The target is 7,8-dihydroneopterin aldolase from Bacillota, an enzyme of folate biosynthesis. The binding site combines a short helix, a nearby strand and loops rich in alanine and glycine. The binder is a 70-residue minibinder that meets this site with two helices.

Target sequence: MSDKISLRGMVLYGYHGAFAAEKELGQKFEVDVEMFTDLSAAAQADDLELSINYVDVYTIVKDIVEEREFSLIEAMAEAIAQEVLSAYDLKKITVRVRKPHAAIGGVLDHVEVEITRSGKTGHNLE

Starting binder sequence: GLTNAEREREFQELAAVMKPQLKKLRAAVAELKRQGKTGSARYALLVEEVSVTSYTYQMSLRKIREIRAQ

This is the structural model for those sequences.
Amino acid sequence: MSDKISLRGMVLYGYHGAFAAEKELGQKFEVDVEMFTDLSAAAQADDLELSINYVDVYTIVKDIVEEREFSLIEAMAEAIAQEVLSAYDLKKITVRVRKPHAAIGGVLDHVEVEITRSGKTGHNLE
Amino acid sequence: GLTNAEREREFQELAAVMKPQLKKLRAAVAELKRQGKTGSARYALLVEEVSVTSYTYQMSLRKIREIRAQ
């Protein structure tokens, strides 16, 4: 079992989608990020320098969702994962991106993509 | 970028997806109302979904009209 820090239910607005009209109109997206890393040193020392500054992670996510443009939410999720992995040495990261108002022609709660990527320390734990 | 004809087609396609979705959402709201469940969390969520879907549909129609008027 691995320790983690999670940011869940980040509501952000962006201009993404396979329909070009979605890129013009925009819509709400919801994002979760789970960052798996050993938190014991940070917890024992009560020291943010040994942990993850989740305010910084939120800013990374916000900037990607609000300032970039993707056709596929899996590409957005990949970009989020790679930017966070480049900023922090994690065992792994899980990113979920949801479209709560997806243009699908039917009724559902949302469309969601979930990806998991190993960090450099995660490769050594195989 | 997209020409005005291509933009119009994209908004027509979005409107065509949104119209039946809006109809189904309104039917789901009406069913919960018939069941007396207007105080439920699900009812509140579906009403919001109707609002967002209706806005998207009407904006798509508005964009089509704006393009045609150019």
């Amino acid at each position: 079992m691995s320790d983690k820090i999670s940011l869940r239910g980040m509501v952000l607005y962006g201009y993404h989608g396979a329909f070009a009209a979605e890129k013009e109109l925009g819509q709400k997206f919801e994002v979760d990020v789970e960052m798996f890393t050993d938190l014991s040193a940070a917890a024992q020392a009560d020291d943010l320098e040994l942990s993850i500054n989740y305010v910084d992670v939120y800013t990374i996510v916000k900037d990607i969702v609000e300032e970039r443009e993707f056709s596929l939410i899996e590409a957005m999720a990949e970009a989020i994962a790679q930017e966070v992995l480049s900023a922090y040495d994690l065992k792994k990261i899980t990113v979920r991106v949801r479209k709560p108002h997806a243009a699908i022609g039917g009724v559902l709660d949302h469309v969601e993509v979930e990806i998991t990527r190993s960090g450099k320390t995660g490769h050594n734990l195989e | 970028g997209l020409t005005n004809a291509e933009r119009e087609r994209e908004f027509q396609e979005l409107a065509a997806v949104m119209k039946p979705q809006l109809k189904k959402l309104r039917a789901a709201v009406a069913e919960l109302k018939r069941q007396g469940k207007t105080g439920s969390a699900r009812y509140a969520l579906l009403v919001e979904e109707v609002s967002v879907t209706s806005y998207t549909y009407q904006m798509s129609l508005r964009k089509i009209r704006e393009i045609r008027a150019q």

On the target, the helical part of the site runs from Ala20 to Leu25, with Phe19 just before it and Lys28 on the following strand. A loop supplies His101 through Gly105, along with Gly106, Val107 and Asp109. All structures and binding effects described here are computed, and none has been checked by experiment. Each step makes one mutation in the running best, which at first is the starting binder.

## Step 1: Lys63→Thr

What does Lys63→Thr, late in the binder's second helix, do to binding?

Prediction: The variant ranks about the same, and the start remains the running best. Lysine forms a salt bridge with target Glu24, whereas the shorter threonine makes no lasting contact. That ion pair appears to contribute little.

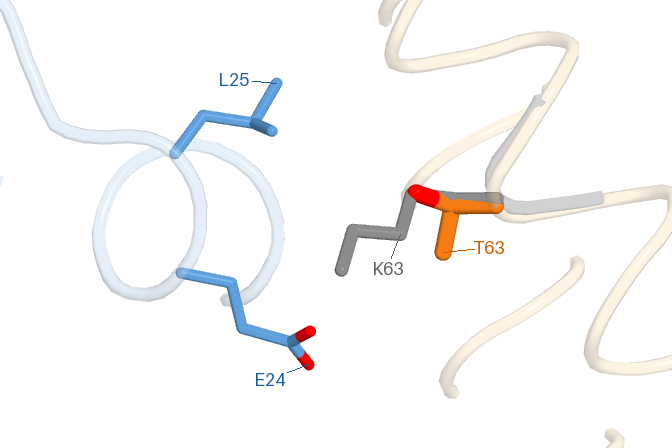
Lys63→Thr beside target Glu24 and Leu25, with the old side chain in gray, the new one in orange and target residues in blue. Here and below, any dashes link polar atoms that lie close in one sampled model; only those that persist from model to model count as bonds in the text.

## Step 2: Glu10→Arg

How does the charge reversal Glu10→Arg in the first helix fare?

Prediction: It is predicted to weaken binding greatly and is dropped. Glutamate rests against target Ala20 and hydrogen-bonds to its backbone. With arginine, the binder cannot be placed reliably. A long, positive side chain may fit poorly at the start of the target helix, where exposed backbone NH groups generally favor hydrogen-bond acceptors.

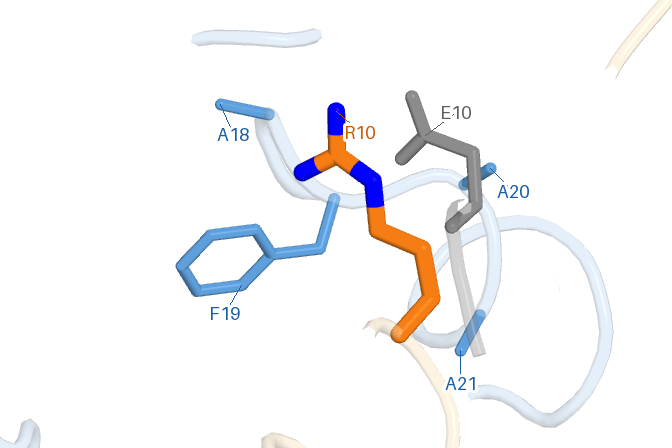
Glu10→Arg with target Ala18, Phe19, Ala20 and Ala21.

## Step 3: Gln21→Leu

What happens when Gln21→Leu makes a first-helix position nonpolar?

Prediction: The variant is expected to be a weaker binder, so glutamine stays. Gln21 hydrogen-bonds to the backbone of target Ala102, Ile104 and Gly105 and lies against Gly105 and Gly106. Leucine's side chain cannot form such bonds, which may explain why the modeled binding arrangement becomes uncertain.

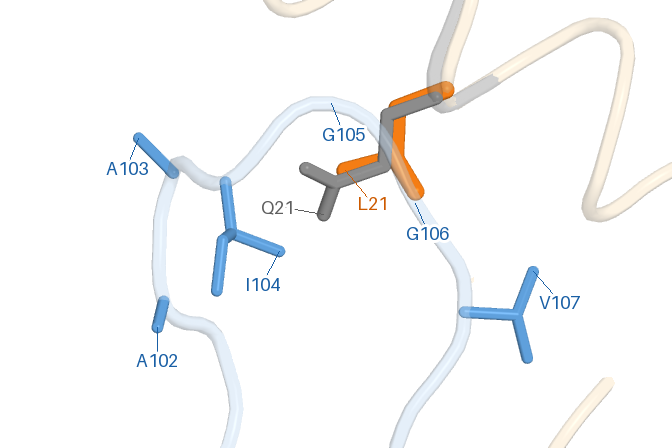
Gln21→Leu, with the variant laid onto the earlier design's pose, beside target residues Ala102 through Val107.

## Step 4: Val52→Ile

How does the conservative mutation Val52→Ile in the second helix compare?

Prediction: It ranks worse and is set aside. Valine sits against target His101, while the isoleucine variant has no dependable placement. An extra carbon on a rigid, beta-branched side chain might crowd this spot, but there are no reliable new contacts to confirm that.

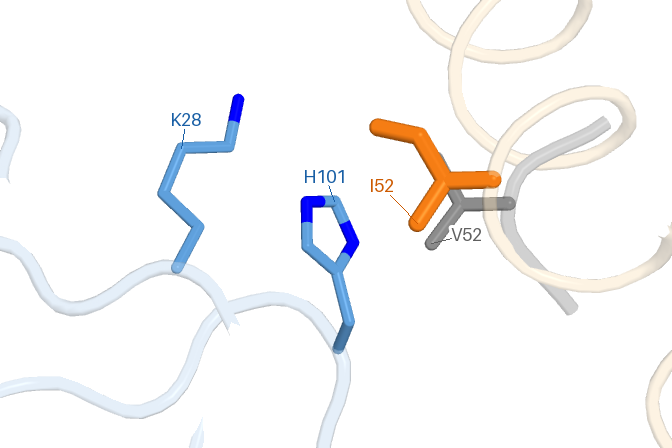
Val52→Ile near target Lys28 and His101.

## Step 5: Glu49→Gly

What follows when Glu49→Gly removes a side chain from the second helix?

Prediction: The mutation is predicted to boost binding, and this variant becomes the running best. Glu49 leans on target His101 and hydrogen-bonds to it, whereas glycine only grazes it. Binder Glu48 now hydrogen-bonds to His101, and binder Lys63 settles against target Glu24, although binder Gln21 loses contact with target Gly106. Removing one of two adjacent glutamates may let the other engage the histidine more favorably.

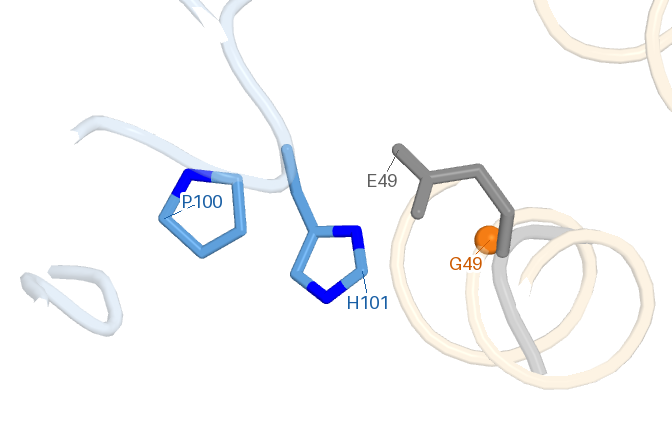
Glu49→Gly beside target Pro100 and His101.

## Step 6: Leu14→Trp

What is the effect of a large aromatic ring in the first helix, through Leu14→Trp?

Prediction: Predicted affinity is essentially unchanged, and leucine is retained. Leucine contacts target Ala21, while tryptophan also reaches Phe19, Glu22 and Ala103. Other contacts shift in both directions: binder Gln21 gains a hydrogen bond to the backbone of target His101, but binder Val52 loses its contact with that residue. The gains and losses may offset each other.

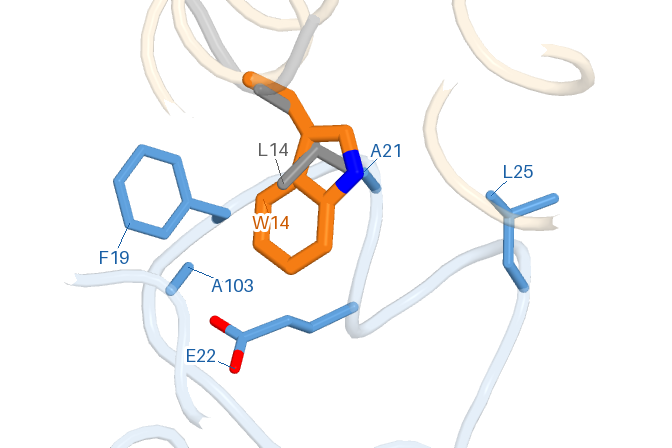
Leu14→Trp among target Phe19, Ala21, Glu22, Leu25 and Ala103.

## Step 7: Arg42→Phe

How does the binder respond to Arg42→Phe, early in its second helix?

Prediction: The variant ranks far worse and is discarded. In the running best, Arg42 forms a salt bridge with target Asp109. Phenylalanine has no charge to offer that carboxylate, and no trustworthy arrangement of the complex emerges. The ion pair may help secure this end of the interface.

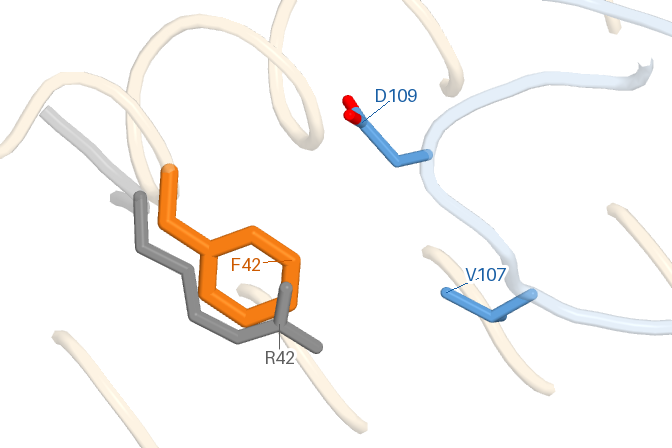
Arg42→Phe with target Val107 and Asp109.

## Step 8: Ser60→Thr

Does the methyl group added by Ser60→Thr in the second helix change binding?

Prediction: The ranking holds about level, so serine stays. Both side chains only brush target Leu25. Binder Met18 and Lys63 lose their packing with target Ala103 and Glu24, respectively, at no evident cost. Position 60 seems peripheral enough to accept this small change.

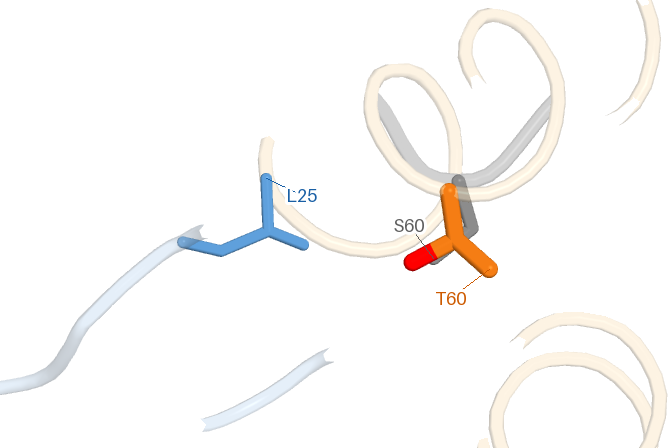
Ser60→Thr next to target Leu25.

## Step 9: Val52→Glu

What does a negative charge in the second helix, from Val52→Glu, bring?

Prediction: Binding is expected to be similar, and the running best stands. Valine's close contact with target His101 gives way to glancing contacts with His101 and Lys28, without a salt bridge. Binder Gln21, Leu45 and Gly49 gain backbone-mediated hydrogen bonds with His101, while binder Glu48 loses its own bond. The contacts around the histidine seem to rearrange without net benefit.

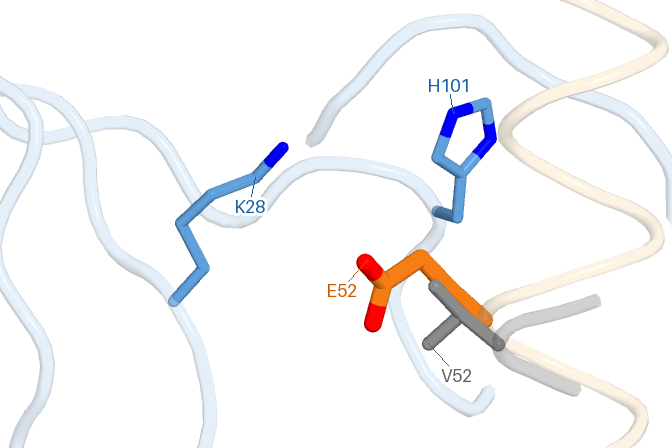
Val52→Glu near target Lys28 and His101.

## Step 10: Val52→His

How does an imidazole ring fare at the same position, with Val52→His?

Prediction: It ranks roughly even with the running best and is not adopted. Histidine keeps valine's contact with target His101 and extends to Gln27, while binder Leu14 picks up target Phe19. As with tryptophan at position 14, touching more of the target does not by itself raise predicted affinity.

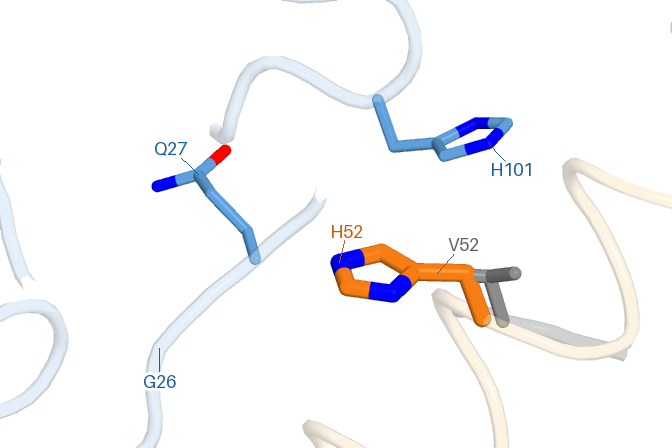
Val52→His with target Gly26, Gln27 and His101.

## Step 11: Thr56→Trp

What comes of enlarging a second-helix side chain with Thr56→Trp?

Prediction: This is predicted to diminish binding sharply, so threonine is kept. Thr56 makes only faint contact with target Leu25, yet with tryptophan the binder's position becomes uncertain. The likely inference is that the gap is too narrow for an indole ring. Light contact need not mean spare room.

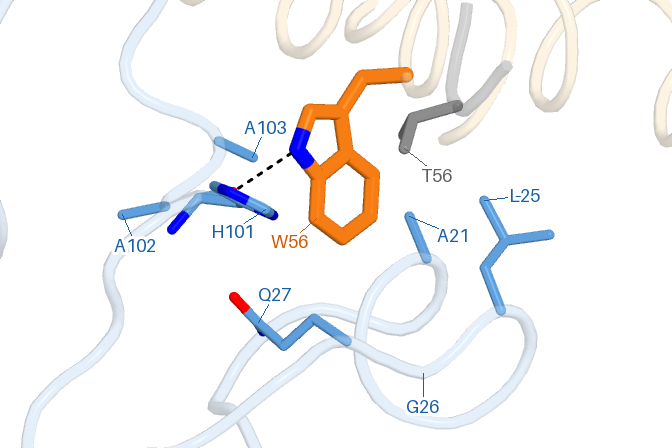
Thr56→Trp amid target Ala21, Leu25 through Gln27, and His101 through Ala103.

## Step 12: Val52→Met

Where does Val52→Met, with its flexible nonpolar side chain, rank?

Prediction: It ranks about the same, and valine remains. Methionine lies against target His101 much as valine does. Position 52 thus tolerates several chemistries. Isoleucine's poorer result could reflect its shape, but that variant also contains Glu49, so the comparison is imperfect.

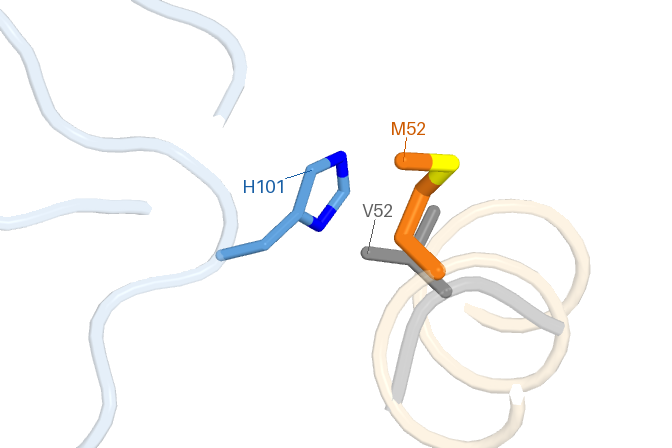
Val52→Met beside target His101.

## Step 13: Glu48→His

What happens when Glu48→His exchanges an acid for a ring in the second helix?

Prediction: Predicted affinity is lower, and the mutation is dropped. Glu48 forms a salt bridge with target Lys28 and both touches and hydrogen-bonds to target His101. Histidine preserves only the hydrogen bond. New contacts from binder Gln21 and Leu45 do not compensate, suggesting that a bulky ring without negative charge suits this spot poorly.

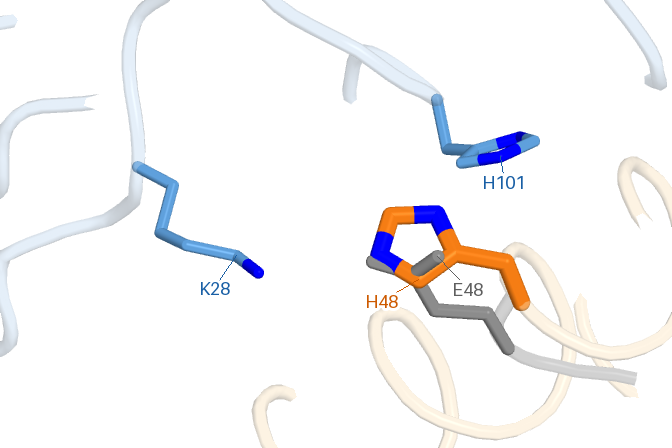
Glu48→His with target Lys28 and His101.

## Step 14: Gln21→Asn

How does Gln21→Asn, which keeps the amide on a shorter side chain, affect binding?

Prediction: The variant is expected to be a much weaker binder and is rejected. Glutamine's hydrogen bonds to the backbone of target Ala102, Ile104 and Gly105 give way to a complex that cannot be modeled with confidence. Together with the leucine result, this suggests that the loop needs both a polar group and enough length to deliver it.

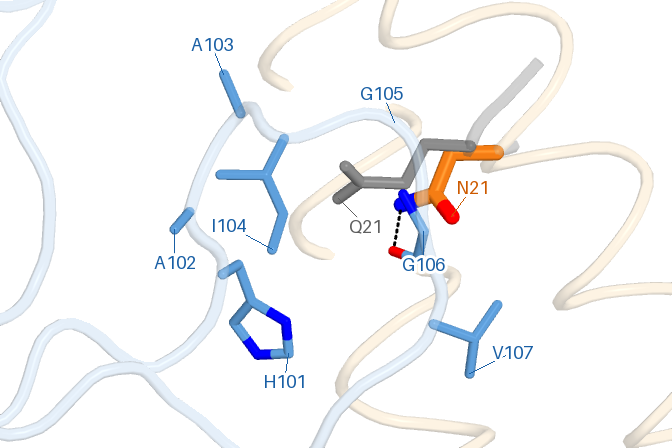
Gln21→Asn alongside target residues His101 through Val107.

## Step 15: Lys24→His

What does Lys24→His do, one turn farther along the first helix?

Prediction: Little change in binding is expected, and lysine stays. Lys24 hydrogen-bonds to the backbone of target Gly105, while histidine merely skims Gly105, Gly106 and Val107. This bond appears dispensable, perhaps because a flexible lysine is nearly as well satisfied by water.

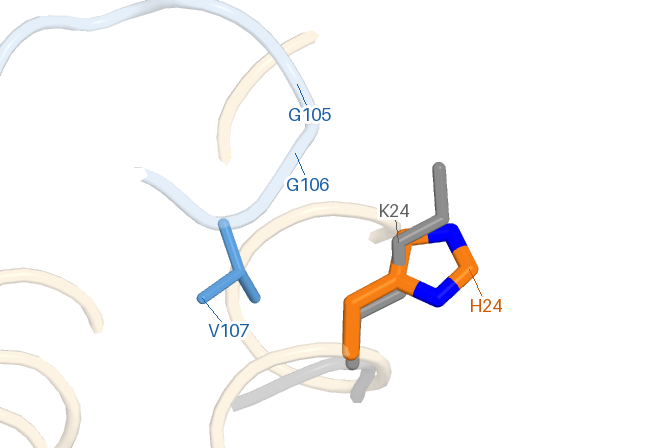
Lys24→His near target Gly105, Gly106 and Val107.

## Step 16: Glu48→Gly

What results when Glu48→Gly leaves this second-helix position without a side chain?

Prediction: The variant ranks on a par with the running best, which is retained. The salt bridge to target Lys28 and the hydrogen bond to target His101 disappear. Meanwhile, binder Leu14 gains contact with target Phe19, and binder Gln21 engages more of the loop, which may compensate. Loss of the salt bridge alone therefore seems unlikely to explain histidine's result here.

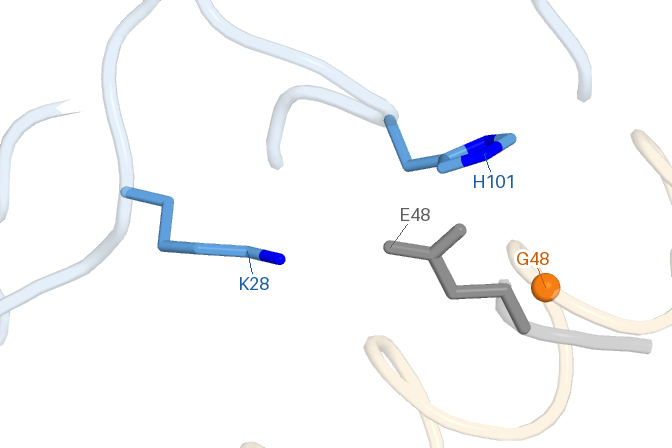
Glu48→Gly beside target Lys28 and His101.

## Step 17: Glu48→Asp

How does the shorter acid introduced by Glu48→Asp compare?

Prediction: It is predicted to strengthen binding and joins Gly49 in the running best. Aspartate keeps the hydrogen bond to target His101 but gives up packing against it, along with the salt bridge to target Lys28. Binder Leu45 now contacts His101, binder Gln21 bonds to its backbone, and binder Leu14 reaches target Phe19. A compact carboxylate may hold the histidine while leaving room for neighboring residues.

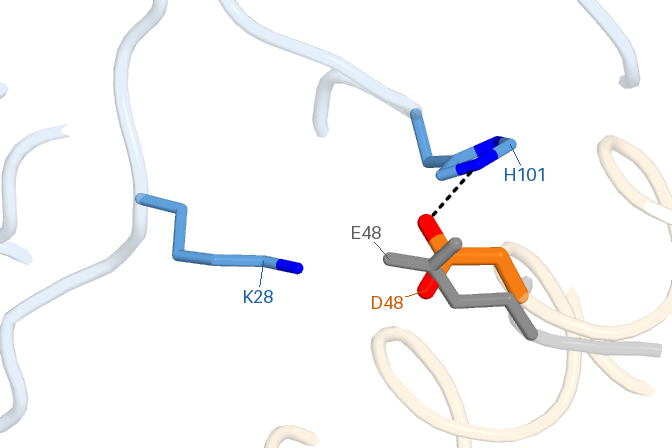
Glu48→Asp with target Lys28 and His101.

## Step 18: Glu10→Ser

What is the outcome of Glu10→Ser, which puts a small hydroxyl side chain in the first helix?

Prediction: Predicted affinity is much higher, making this variant the running best. Glutamate touches target Ala20 and hydrogen-bonds to its backbone, and serine does both with Ala20 and Ala21. Binder Gln21, Leu45 and Gly49 lose contacts with target His101, yet the balance is strongly favorable. A short polar side chain probably lets the binder sit closer to the start of the target helix, which also fits arginine's poor result.

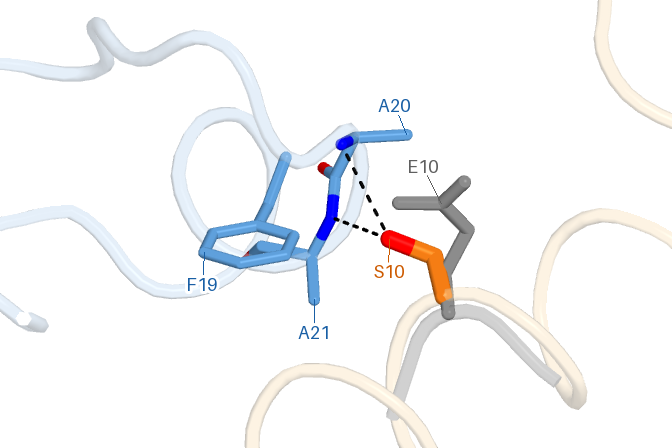
Glu10→Ser beside target Phe19, Ala20 and Ala21.

## Step 19: Asp48→Tyr

How does an aromatic side chain in the second helix fare with Asp48→Tyr?

Prediction: The mutation is predicted to weaken binding, so aspartate is kept. Tyrosine rests against target His101 but lacks aspartate's hydrogen bond to it. As with histidine at this position, a bulky ring seems a poorer partner than an acid.

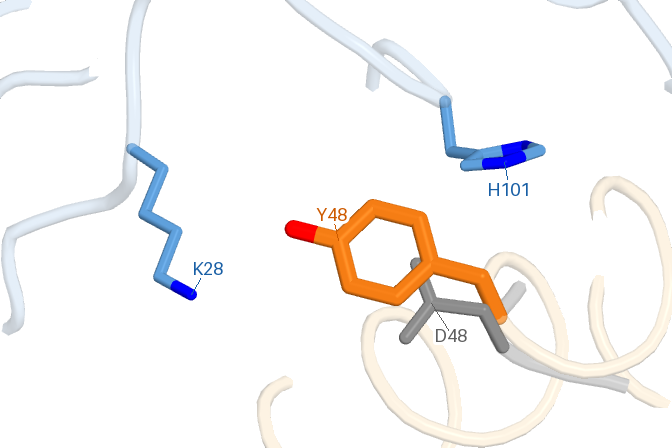
Asp48→Tyr near target Lys28 and His101.

## What this target wants from a binder

The best design overall carries Glu10→Ser/Glu48→Asp/Glu49→Gly. It ranks far better than the start, and its interface is modeled with confidence.

Final binder sequence: GLTNAERERSFQELAAVMKPQLKKLRAAVAELKRQGKTGSARYALLVDGVSVTSYTYQMSLRKIREIRAQ

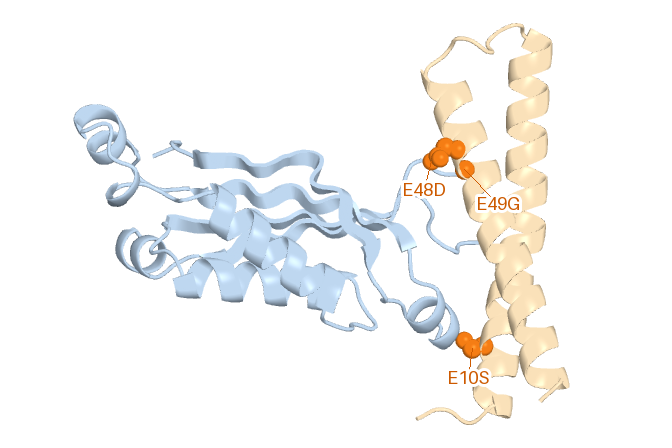
The whole final complex, with the target in pale blue, the binder in pale orange and the side chains that differ from the start as orange spheres.

On the binder's first helix, the predictions favor polar side chains sized to meet exposed target backbone. Position 10 does best with a small serine against target Ala20 and Ala21. Position 21 favors glutamine, whose amide reaches the backbone of target Ala102, Ile104 and Gly105. Around them, binder Phe11 and Leu14 cover the target helix, while binder Val17, Met18 and Leu25 provide nonpolar contact with the loop. Of these nonpolar residues only Leu14 is varied, and enlarging it brings no predicted gain.

On the second helix, the predictions favor Arg42 opposite target Asp109, and a short acid at position 48 that hydrogen-bonds to target His101, with glycine preferred over glutamate at position 49. Position 52 is fairly permissive, though nothing tried outranks valine. The polar contacts of binder Lys24 and Lys63 can each be lost with little predicted effect.

The changes to avoid are arginine at position 10, a shorter or nonpolar side chain at 21, phenylalanine in place of the charge at 42, rings at 48, tryptophan at 56 and, at least alongside Glu49, isoleucine at 52. Overall, the predictions reward well-placed hydrogen bonds from side chains of suitable length more than added bulk.